# Mutations at a minibinder interface on a bacterial primase/polymerase domain

The target is the N-terminal domain of a bacterial bifunctional DNA primase/polymerase, a type of enzyme that can both start and extend DNA strands. The binder is a 69-residue minibinder.

Target sequence: MDKKAWLDELYYKLGKQQYDFRVCGLKKQSDGEVISTRWRKYSEVCFPLEPWESKRIDWINNREVLPCEIVIDLEEKEGIGEIVERLRGWGVKFYIFETGSRGYHIHIFFKRTLNSHEKLKIIRTLGADEQKAHDGSLIALENTPHWKTGKIKEEIKWIYPINQ

Starting binder sequence: MRFTYSSPSLRVEQSEDGDSLLIYDKEDGDKLIETYNLKDDPGADVLAASSRYMIMRDDKGRIIVFEFL

Backbone model:
């Protein structure tokens, strides 16, 4: 799935048109400093693009976490198996991406906005480190080269177990 | 009245005697799909879980319903 199609999926299907999430471009300068474009709303930069206008969003490599979304950042591979088995035990649908740097992101989507307390309750119940969870923060855009490494943030297609 | 929750897809109600949560599928004729006995484990944080929903008790004992996409 390309970048435009995924941004549309986030807005139309996963966010159900309820969240005009923001996007930006991160870039590493020659001196090692990281700079960011202004944060722009999905509706300002992705609406309405014709197929031949796809270059207009090439600068986008980061997005907000949706208010209906929990993202768990796992830098250590050994912790991922326990969280995954717990999610499987409940039958919860989730997505795992290799971030393009070191580690993984687990994404879980809900039919409504969650407040910070609700997100933290779920994160703690999963046994995840609450300091490694994203709540309204900026994350690397899926299916897009990571701004630091150039490696694409890809969904893991191989079936469990991961790292065991 | 006892706890109640309603969305387009799911209805959760506390039973008349207060002892149970009744979970109904509004997309399949309002069919009862699960009953949870609130007295089985008074300290439980997760009361029910499936691919469609999670029902939890918060730190103050309030019932919270989540629906997965």

Structures and outcomes alike are computed, not measured; they are plausible, but no experiment has tested them.

## The site

The target's surface here combines greasy and charged residues. Trp90, Ile108, Phe109, Phe110, Leu114 and Ile122 offer hydrophobic area, while Lys13, Lys16, Lys93, Lys111, Arg112 and Lys121 make the surroundings positive. Glu118 is the acidic exception.

In the starting model, the binder's C-terminal stretch, Val65 to Leu69, runs beside target residues 108–112. Binder residues Ala49 and Met54 pack on the target's Trp90, and binder Asp45 and Asp59 form salt bridges with its Lys121. Each step below is compared with the incumbent, the best design so far.

## Step 1: glutamate in place of Asp45, phenylalanine in place of Met56

Asp45, in a loop, packs on and forms a salt bridge with the target's Lys121. Met56, on a strand, packs on target residues Lys121 and Thr125.

Predicted affinity falls sharply, and the incumbent stands. The model finds no reliable placement for the pair, so there are no new contacts to read. Glutamate keeps the negative charge, so the rigid ring at 56 is perhaps the likelier problem, but the mutations are not separated.

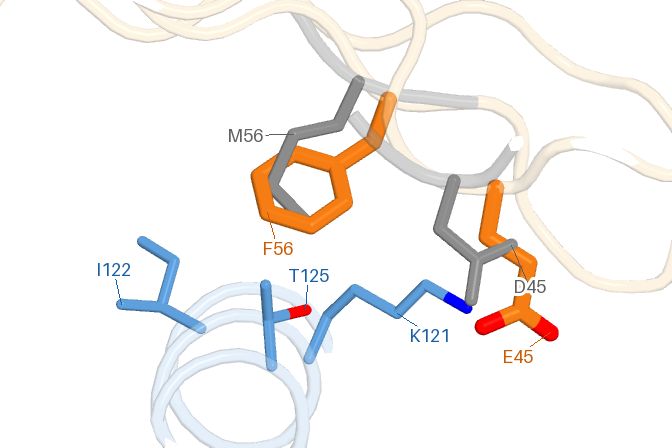
Close-up of phenylalanine in place of Met56 and glutamate in place of Asp45, old side chains gray, new ones orange, and target residues Lys121, Ile122 and Thr125 blue. Only one of the repeated predictions is pictured each time, with dashes for its possible hydrogen bonds; the discussion ignores those that don't recur across predictions.

## Step 2: arginine in place of Glu67, glycine in place of Leu69

Glu67 packs on the target's Lys111 and shares a backbone hydrogen bond with it. Leu69, at the chain's end, packs on target residues Leu14, Lys16, Phe109 and Phe110, with a backbone hydrogen bond to Phe109.

The double mutant scores far below the incumbent, which is kept. No dependable pose emerges. Arginine brings positive charge to a lysine and glycine removes a greasy side chain; either could plausibly do the damage.

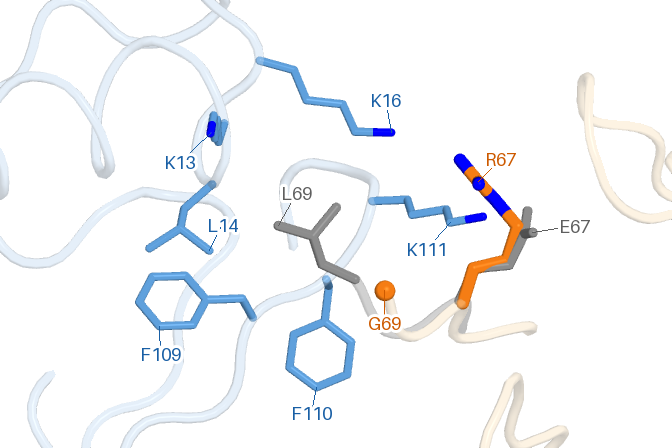
Glycine in place of Leu69 and arginine in place of Glu67, laid onto the earlier design's pose, near target residues Lys13, Leu14, Lys16, Phe109, Phe110 and Lys111.

## Step 3: tryptophan in place of Met56

Met56 still packs on the target's Lys121 and Thr125, and this time it changes alone.

The modelled interaction becomes much weaker, so methionine stays. The binder's position is again uncertain. Tryptophan is probably too bulky for the space that methionine fills.

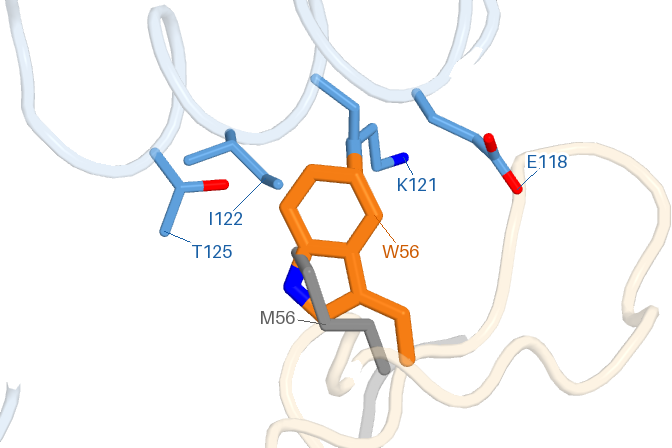
Tryptophan in place of Met56, with target residues Glu118, Lys121, Ile122 and Thr125.

## Step 4: methionine in place of Leu69

Leu69 has the contacts described in step 2: target residues Leu14, Lys16, Phe109 and Phe110, plus the backbone bond to Phe109.

Predicted affinity rises clearly, and Met69 is carried forward. All the old contacts persist, and the new side chain also packs on the target's Lys111. Methionine's longer, flexible chain likely covers more of the surface while staying hydrophobic.

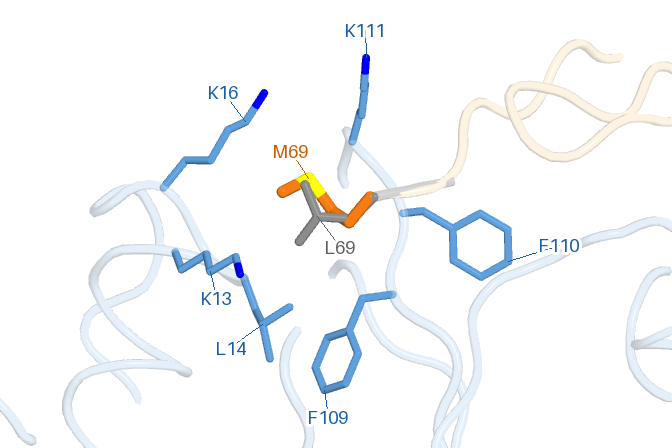
Methionine in place of Leu69, with target residues Lys13, Leu14, Lys16, Phe109, Phe110 and Lys111.

## Step 5: glutamine in place of Asp45, tyrosine in place of Phe66

Asp45 holds its salt bridge to the target's Lys121. Phe66, on the last strand, packs on target residues Phe110, Leu114, Glu118 and Ile122.

This pair scores far below the incumbent, and neither mutation is kept. The model cannot place the complex with confidence. Glutamine gives up the negative charge facing Lys121, a plausible cost, though tyrosine's share is unknown.

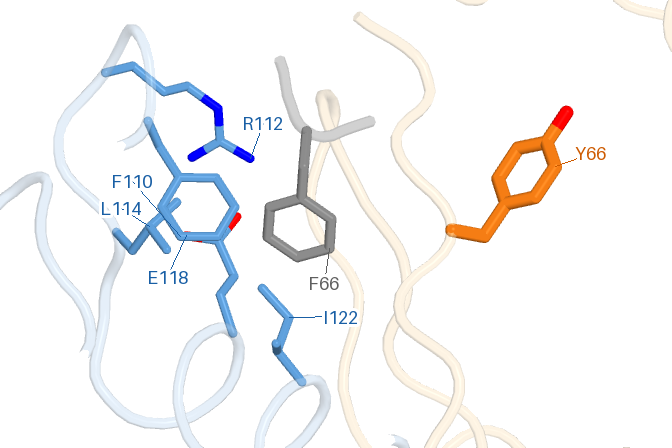
Tyrosine in place of Phe66, laid onto the earlier design's pose, with target residues Phe110, Arg112, Leu114, Glu118 and Ile122.

## Step 6: glutamine in place of Glu67

Glu67 packs on the target's Lys111 and pairs with it through the backbone. Here it is the only residue to change.

A steep drop in predicted affinity follows, and Glu67 remains. No trustworthy interface is left to describe. Glutamine is similar in size but neutral, so the lost attraction to lysine is the likely reason.

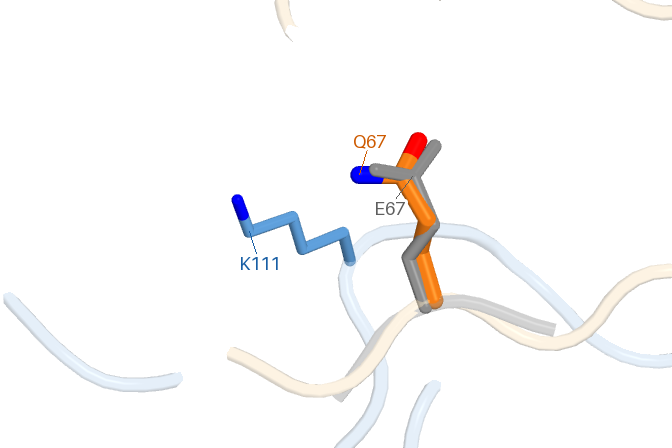
Glutamine in place of Glu67, laid onto the earlier design's pose, with the target's Lys111.

## Step 7: glutamine in place of Ser50, lysine in place of Met56

Ser50 makes only slight contact with the target's Trp90 and Val92. Met56 packs on the target's Lys121 and Thr125.

The modelled interaction weakens greatly, leaving the incumbent unchanged. Its geometry is too uncertain to interpret. Lysine at 56 would put two positive charges close together, which probably hurts, but glutamine at 50 may contribute.

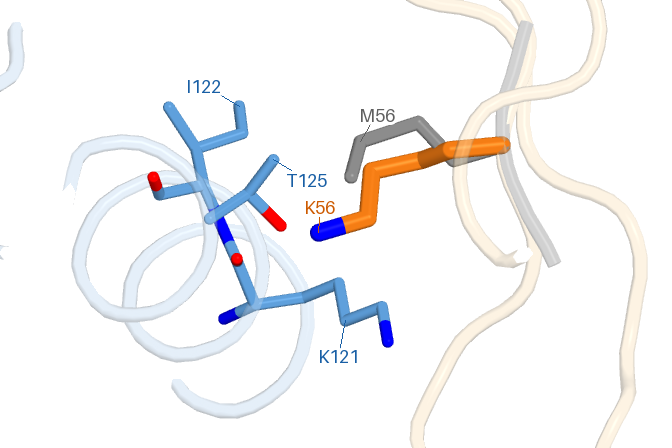
Lysine in place of Met56, laid onto the earlier design's pose, with target residues Lys121, Ile122 and Thr125.

## Step 8: glutamine in place of Phe66, aspartate in place of Glu67

Phe66 covers the target's Phe110, Leu114, Glu118 and Ile122. Its neighbour Glu67 packs on and backbone-bonds with the target's Lys111.

The incumbent holds, with this variant scoring far below it. No pose can be relied on. A polar amide is a poor match for the greasy surface under Phe66, which may explain the loss; aspartate, shorter but still negative, could add to it.

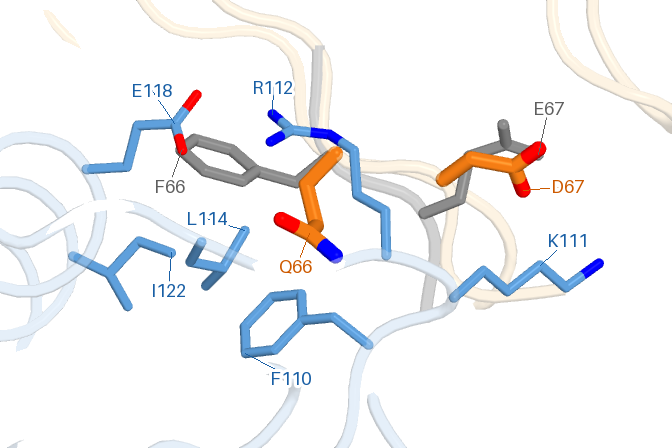
Glutamine in place of Phe66 and aspartate in place of Glu67, laid onto the earlier design's pose, with target residues Phe110, Lys111, Arg112, Leu114, Glu118 and Ile122.

## Step 9: arginine in place of Ile64, isoleucine in place of Phe68

Ile64 packs on the target's Glu118. Phe68 sits against target residues Val92, Ile108 and Phe110.

Predicted affinity drops a long way, and both original residues stay. The model offers no firm arrangement. Isoleucine is greasy but lacks phenylalanine's broad ring, a possible cause, though arginine's effect cannot be separated.

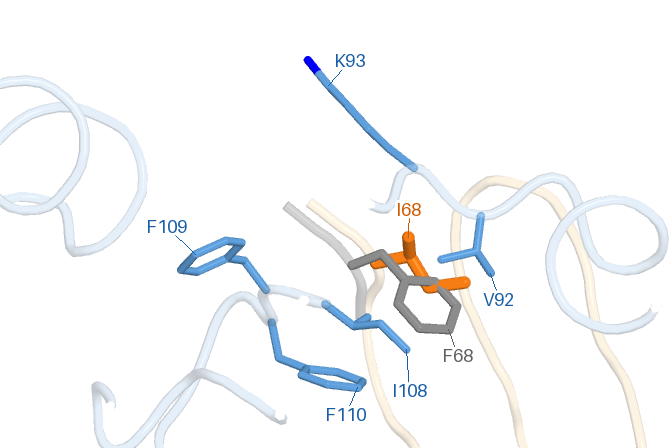
Isoleucine in place of Phe68, laid onto the earlier design's pose, with target residues Val92, Lys93, Ile108, Phe109 and Phe110.

## Step 10: leucine in place of Met54, lysine in place of Arg57

Met54 packs on the target's Trp90 and Ile122. Arg57 contributes a hydrogen bond from its backbone to the target's Lys121.

The double mutant scores clearly above the incumbent, and both mutations are carried forward. Leu54 and Lys57 repeat the contacts of their predecessors. The gains lie elsewhere in the binder: Ser51 now packs on the target's Gly91, Phe66 on its Arg112 and Phe68 on its Trp90. Why these appear, and which mutation matters, the contacts do not show.

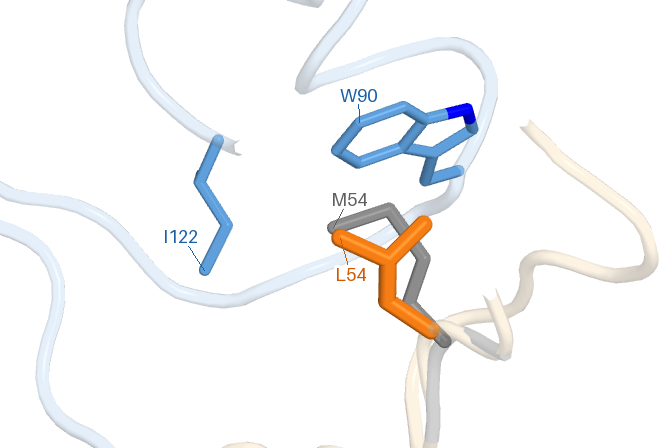
Leucine in place of Met54, with target residues Trp90 and Ile122.

## Step 11: tyrosine in place of Phe68

Phe68 now packs on the target's Trp90, Val92, Ile108 and Phe110.

With this single change, the modelled interaction becomes far weaker, so Phe68 stays. Tyr68 keeps only Val92 and Phe110, and binder Ser51 loses its backbone bond with Trp90 and its packing on Gly91. The added hydroxyl probably suits these greasy surroundings badly.

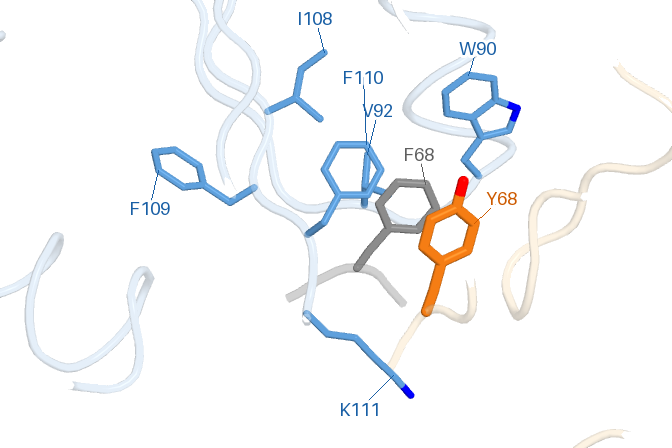
Tyrosine in place of Phe68, with target residues Trp90, Val92, Ile108, Phe109, Phe110 and Lys111.

## Step 12: glutamate in place of Asp45, phenylalanine in place of Glu67

Asp45 forms a salt bridge with the target's Lys121; Glu67 packs on and backbone-bonds with Lys111.

The pair scores far below the incumbent and is dropped. No credible pose is available. Phenylalanine removes the negative charge beside Lys111, a likely penalty, while the role of glutamate at 45 remains open.

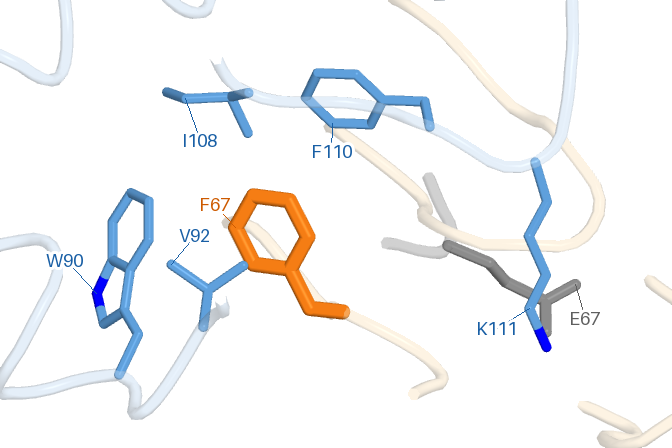
Phenylalanine in place of Glu67, laid onto the earlier design's pose, with target residues Trp90, Val92, Ile108, Phe110 and Lys111.

## Step 13: tryptophan in place of Ser9, glutamine in place of Met56

Ser9, in a loop, hydrogen-bonds to the target's Lys111. Met56 packs on the target's Lys121 and Thr125.

Predicted affinity rises clearly, and both mutations join the incumbent. Trp9 packs on Lys111 in place of the hydrogen bond, while Gln56 keeps both earlier contacts and adds a hydrogen bond to Thr125. More packing and a new polar contact may both help, but their shares are unknown.

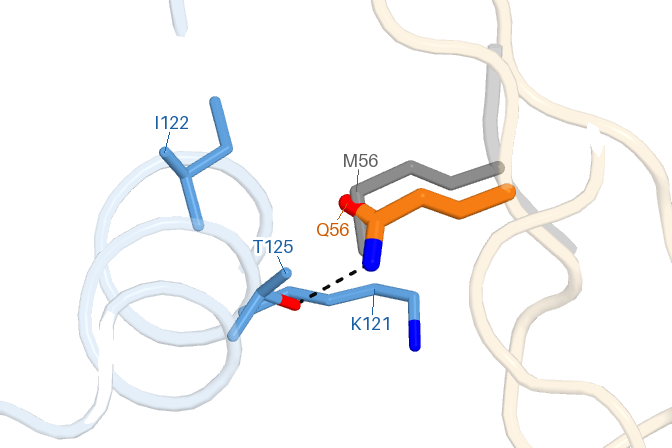
Glutamine in place of Met56, with target residues Lys121, Ile122 and Thr125.

## Step 14: alanine in place of Val46, lysine in place of Glu67

Val46 only grazes the target's Thr125. Glu67 keeps its packing and backbone bond with the target's Lys111.

The result is a large fall in predicted affinity, and the incumbent is retained. The complex has no well-defined model. Lysine facing lysine should repel, probably the main cost given how little Val46 touches.

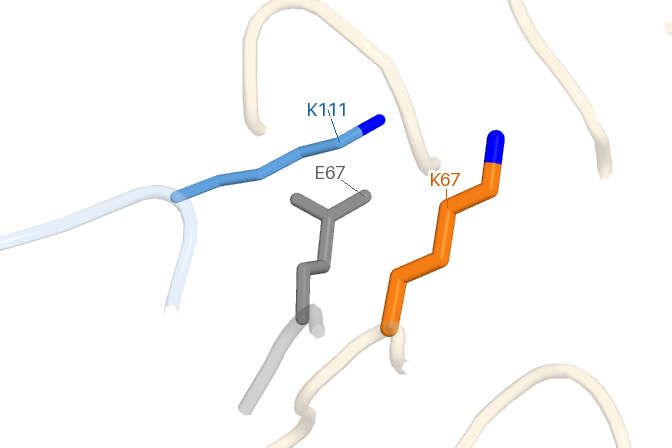
Lysine in place of Glu67, laid onto the earlier design's pose, with the target's Lys111.

## Step 15: proline in place of Ala44, tyrosine in place of Phe66

Ala44 has no steady contact with the target. Phe66 packs on target residues Phe110, Arg112, Leu114, Glu118 and Ile122.

This variant scores plainly below the incumbent and is set aside. Tyr66 retains every contact of Phe66; the one recorded loss is binder Gln56's packing on Thr125. Proline may stiffen the loop unfavourably, but the contacts do not settle the matter.

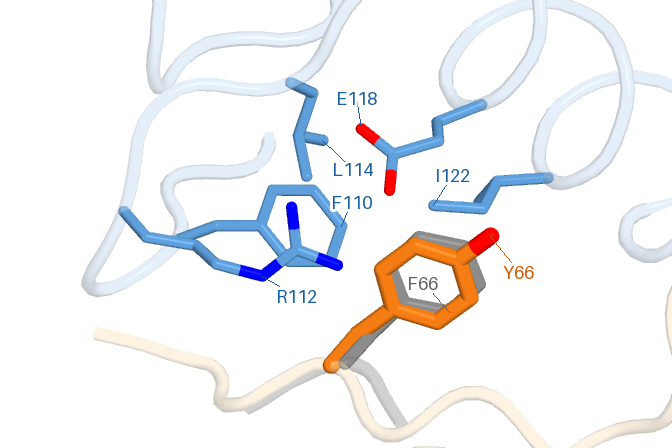
Tyrosine in place of Phe66, with target residues Phe110, Arg112, Leu114, Glu118 and Ile122.

## Step 16: arginine in place of Ala49, tyrosine in place of Met69

Ala49 packs on the target's Trp90. Met69 packs on the target's Leu14, Lys16, Phe109 and Phe110 and backbone-bonds with Phe109.

The modelled interaction gets plainly weaker, and neither mutation is adopted. Arg49 still packs on Trp90. Tyr69 gains packing on Lys13 and a hydrogen bond to its backbone, but loses Phe110; binder Gln56 also stops packing on Thr125. Reduced greasy contact at 69 may be part of the cause.

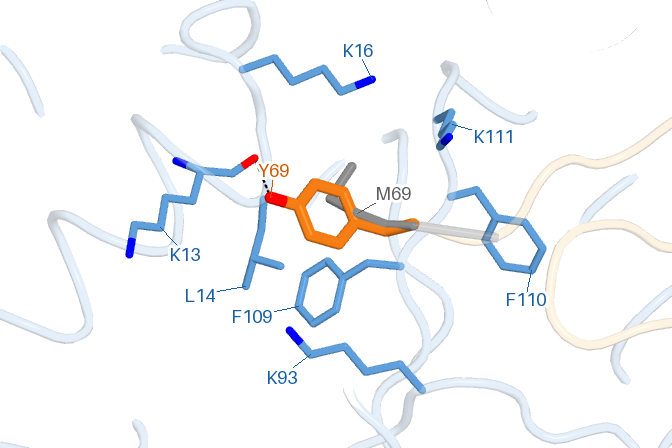
Tyrosine in place of Met69, with target residues Lys13, Leu14, Lys16, Lys93, Phe109, Phe110 and Lys111.

## Step 17: phenylalanine in place of Leu54

Leu54 packs on the target's Trp90 and Ile122.

Predicted affinity falls steeply, and leucine stays. Yet Phe54 keeps both contacts and adds Thr125, while binder Gln56 loses its packing there. The larger ring may crowd its neighbour, though the contacts alone do not explain so large a drop.

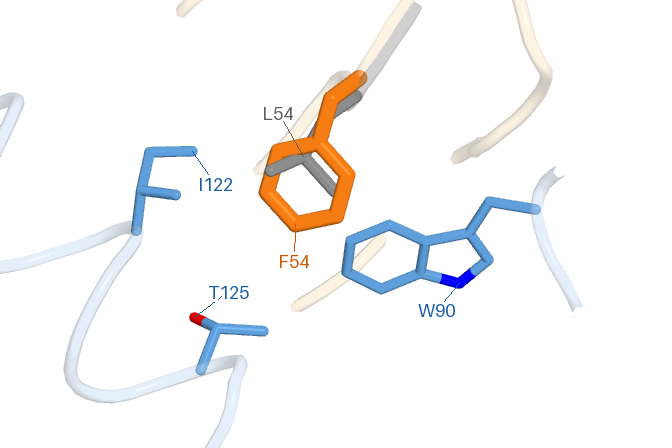
Phenylalanine in place of Leu54, with target residues Trp90, Ile122 and Thr125.

## Step 18: alanine in place of Glu34, tyrosine in place of Phe66

Glu34 has no steady contact with the target. Phe66 covers the target's Phe110, Arg112, Leu114, Glu118 and Ile122.

The score is essentially level with the incumbent, which therefore stays. Tyr66 repeats all of Phe66's contacts. Binder Asp59 gains a hydrogen bond to the target's His117, and Gln56 loses its packing on Thr125; these small changes may offset each other.

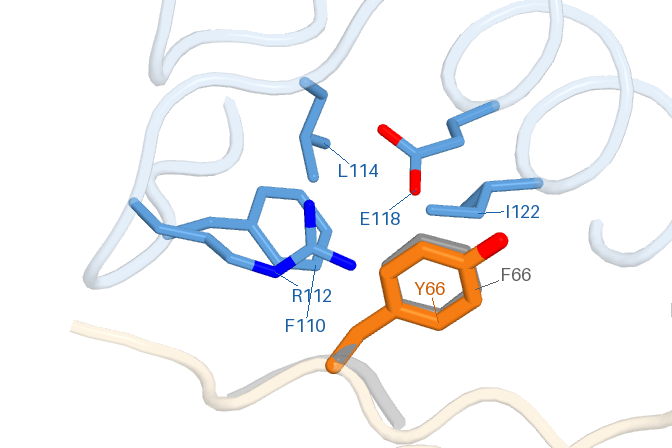
Tyrosine in place of Phe66, with target residues Phe110, Arg112, Leu114, Glu118 and Ile122.

## The best design

The best design is the one from step 13, predicted to bind far more strongly than the start. It carries Trp9, Leu54, Gln56, Lys57 and Met69.

Best binder sequence: MRFTYSSPWLRVEQSEDGDSLLIYDKEDGDKLIETYNLKDDPGADVLAASSRYLIQKDDKGRIIVFEFM

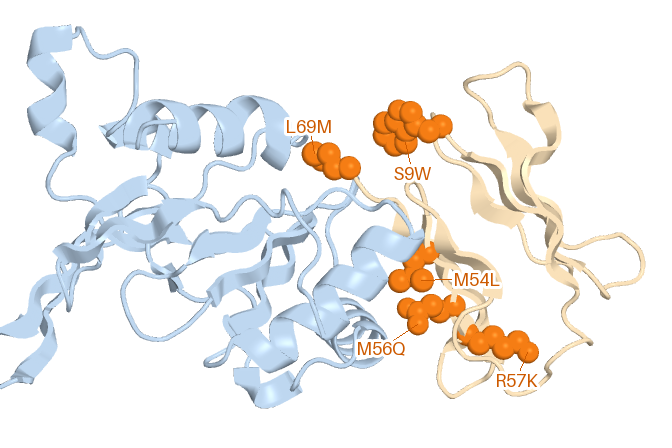
The whole complex, target pale blue and binder pale orange, with the side chains that differ from the start as orange spheres.

## What this target wants from a binder

The predictions favor a greasy C-terminal stretch with one acid in it. Position 68 favors phenylalanine: tyrosine alone is much worse, and isoleucine fails in a pair. Position 69 favors a long, flexible hydrophobic side chain, with methionine above leucine. At 66, an aromatic ring looks useful; tyrosine holds level in one pair but accompanies losses in two others, and glutamine appears only in a failed pair.

Glutamate at 67 is the clearest charge preference. Neutral glutamine alone is much worse, and every other replacement tried fails in combination, including both positive ones. An acid facing Lys121 from position 45 also looks sensible, but its replacements are never tested alone.

Around Trp90 and Ile122, leucine at 54 is favored over phenylalanine. Small alanine at 49 remains the choice, although arginine is tested only alongside another mutation. At 56, glutamine belongs to an improved pair and can bond to Thr125, whereas tryptophan alone is strongly disfavored. Tryptophan at 9 shares that pair's credit.

The main things to avoid are added positive charge beside the target's lysines, polar groups in the pocket around Phe68, and oversized rings at 54 and 56. More contacts do not guarantee a better prediction, as phenylalanine at 54 shows.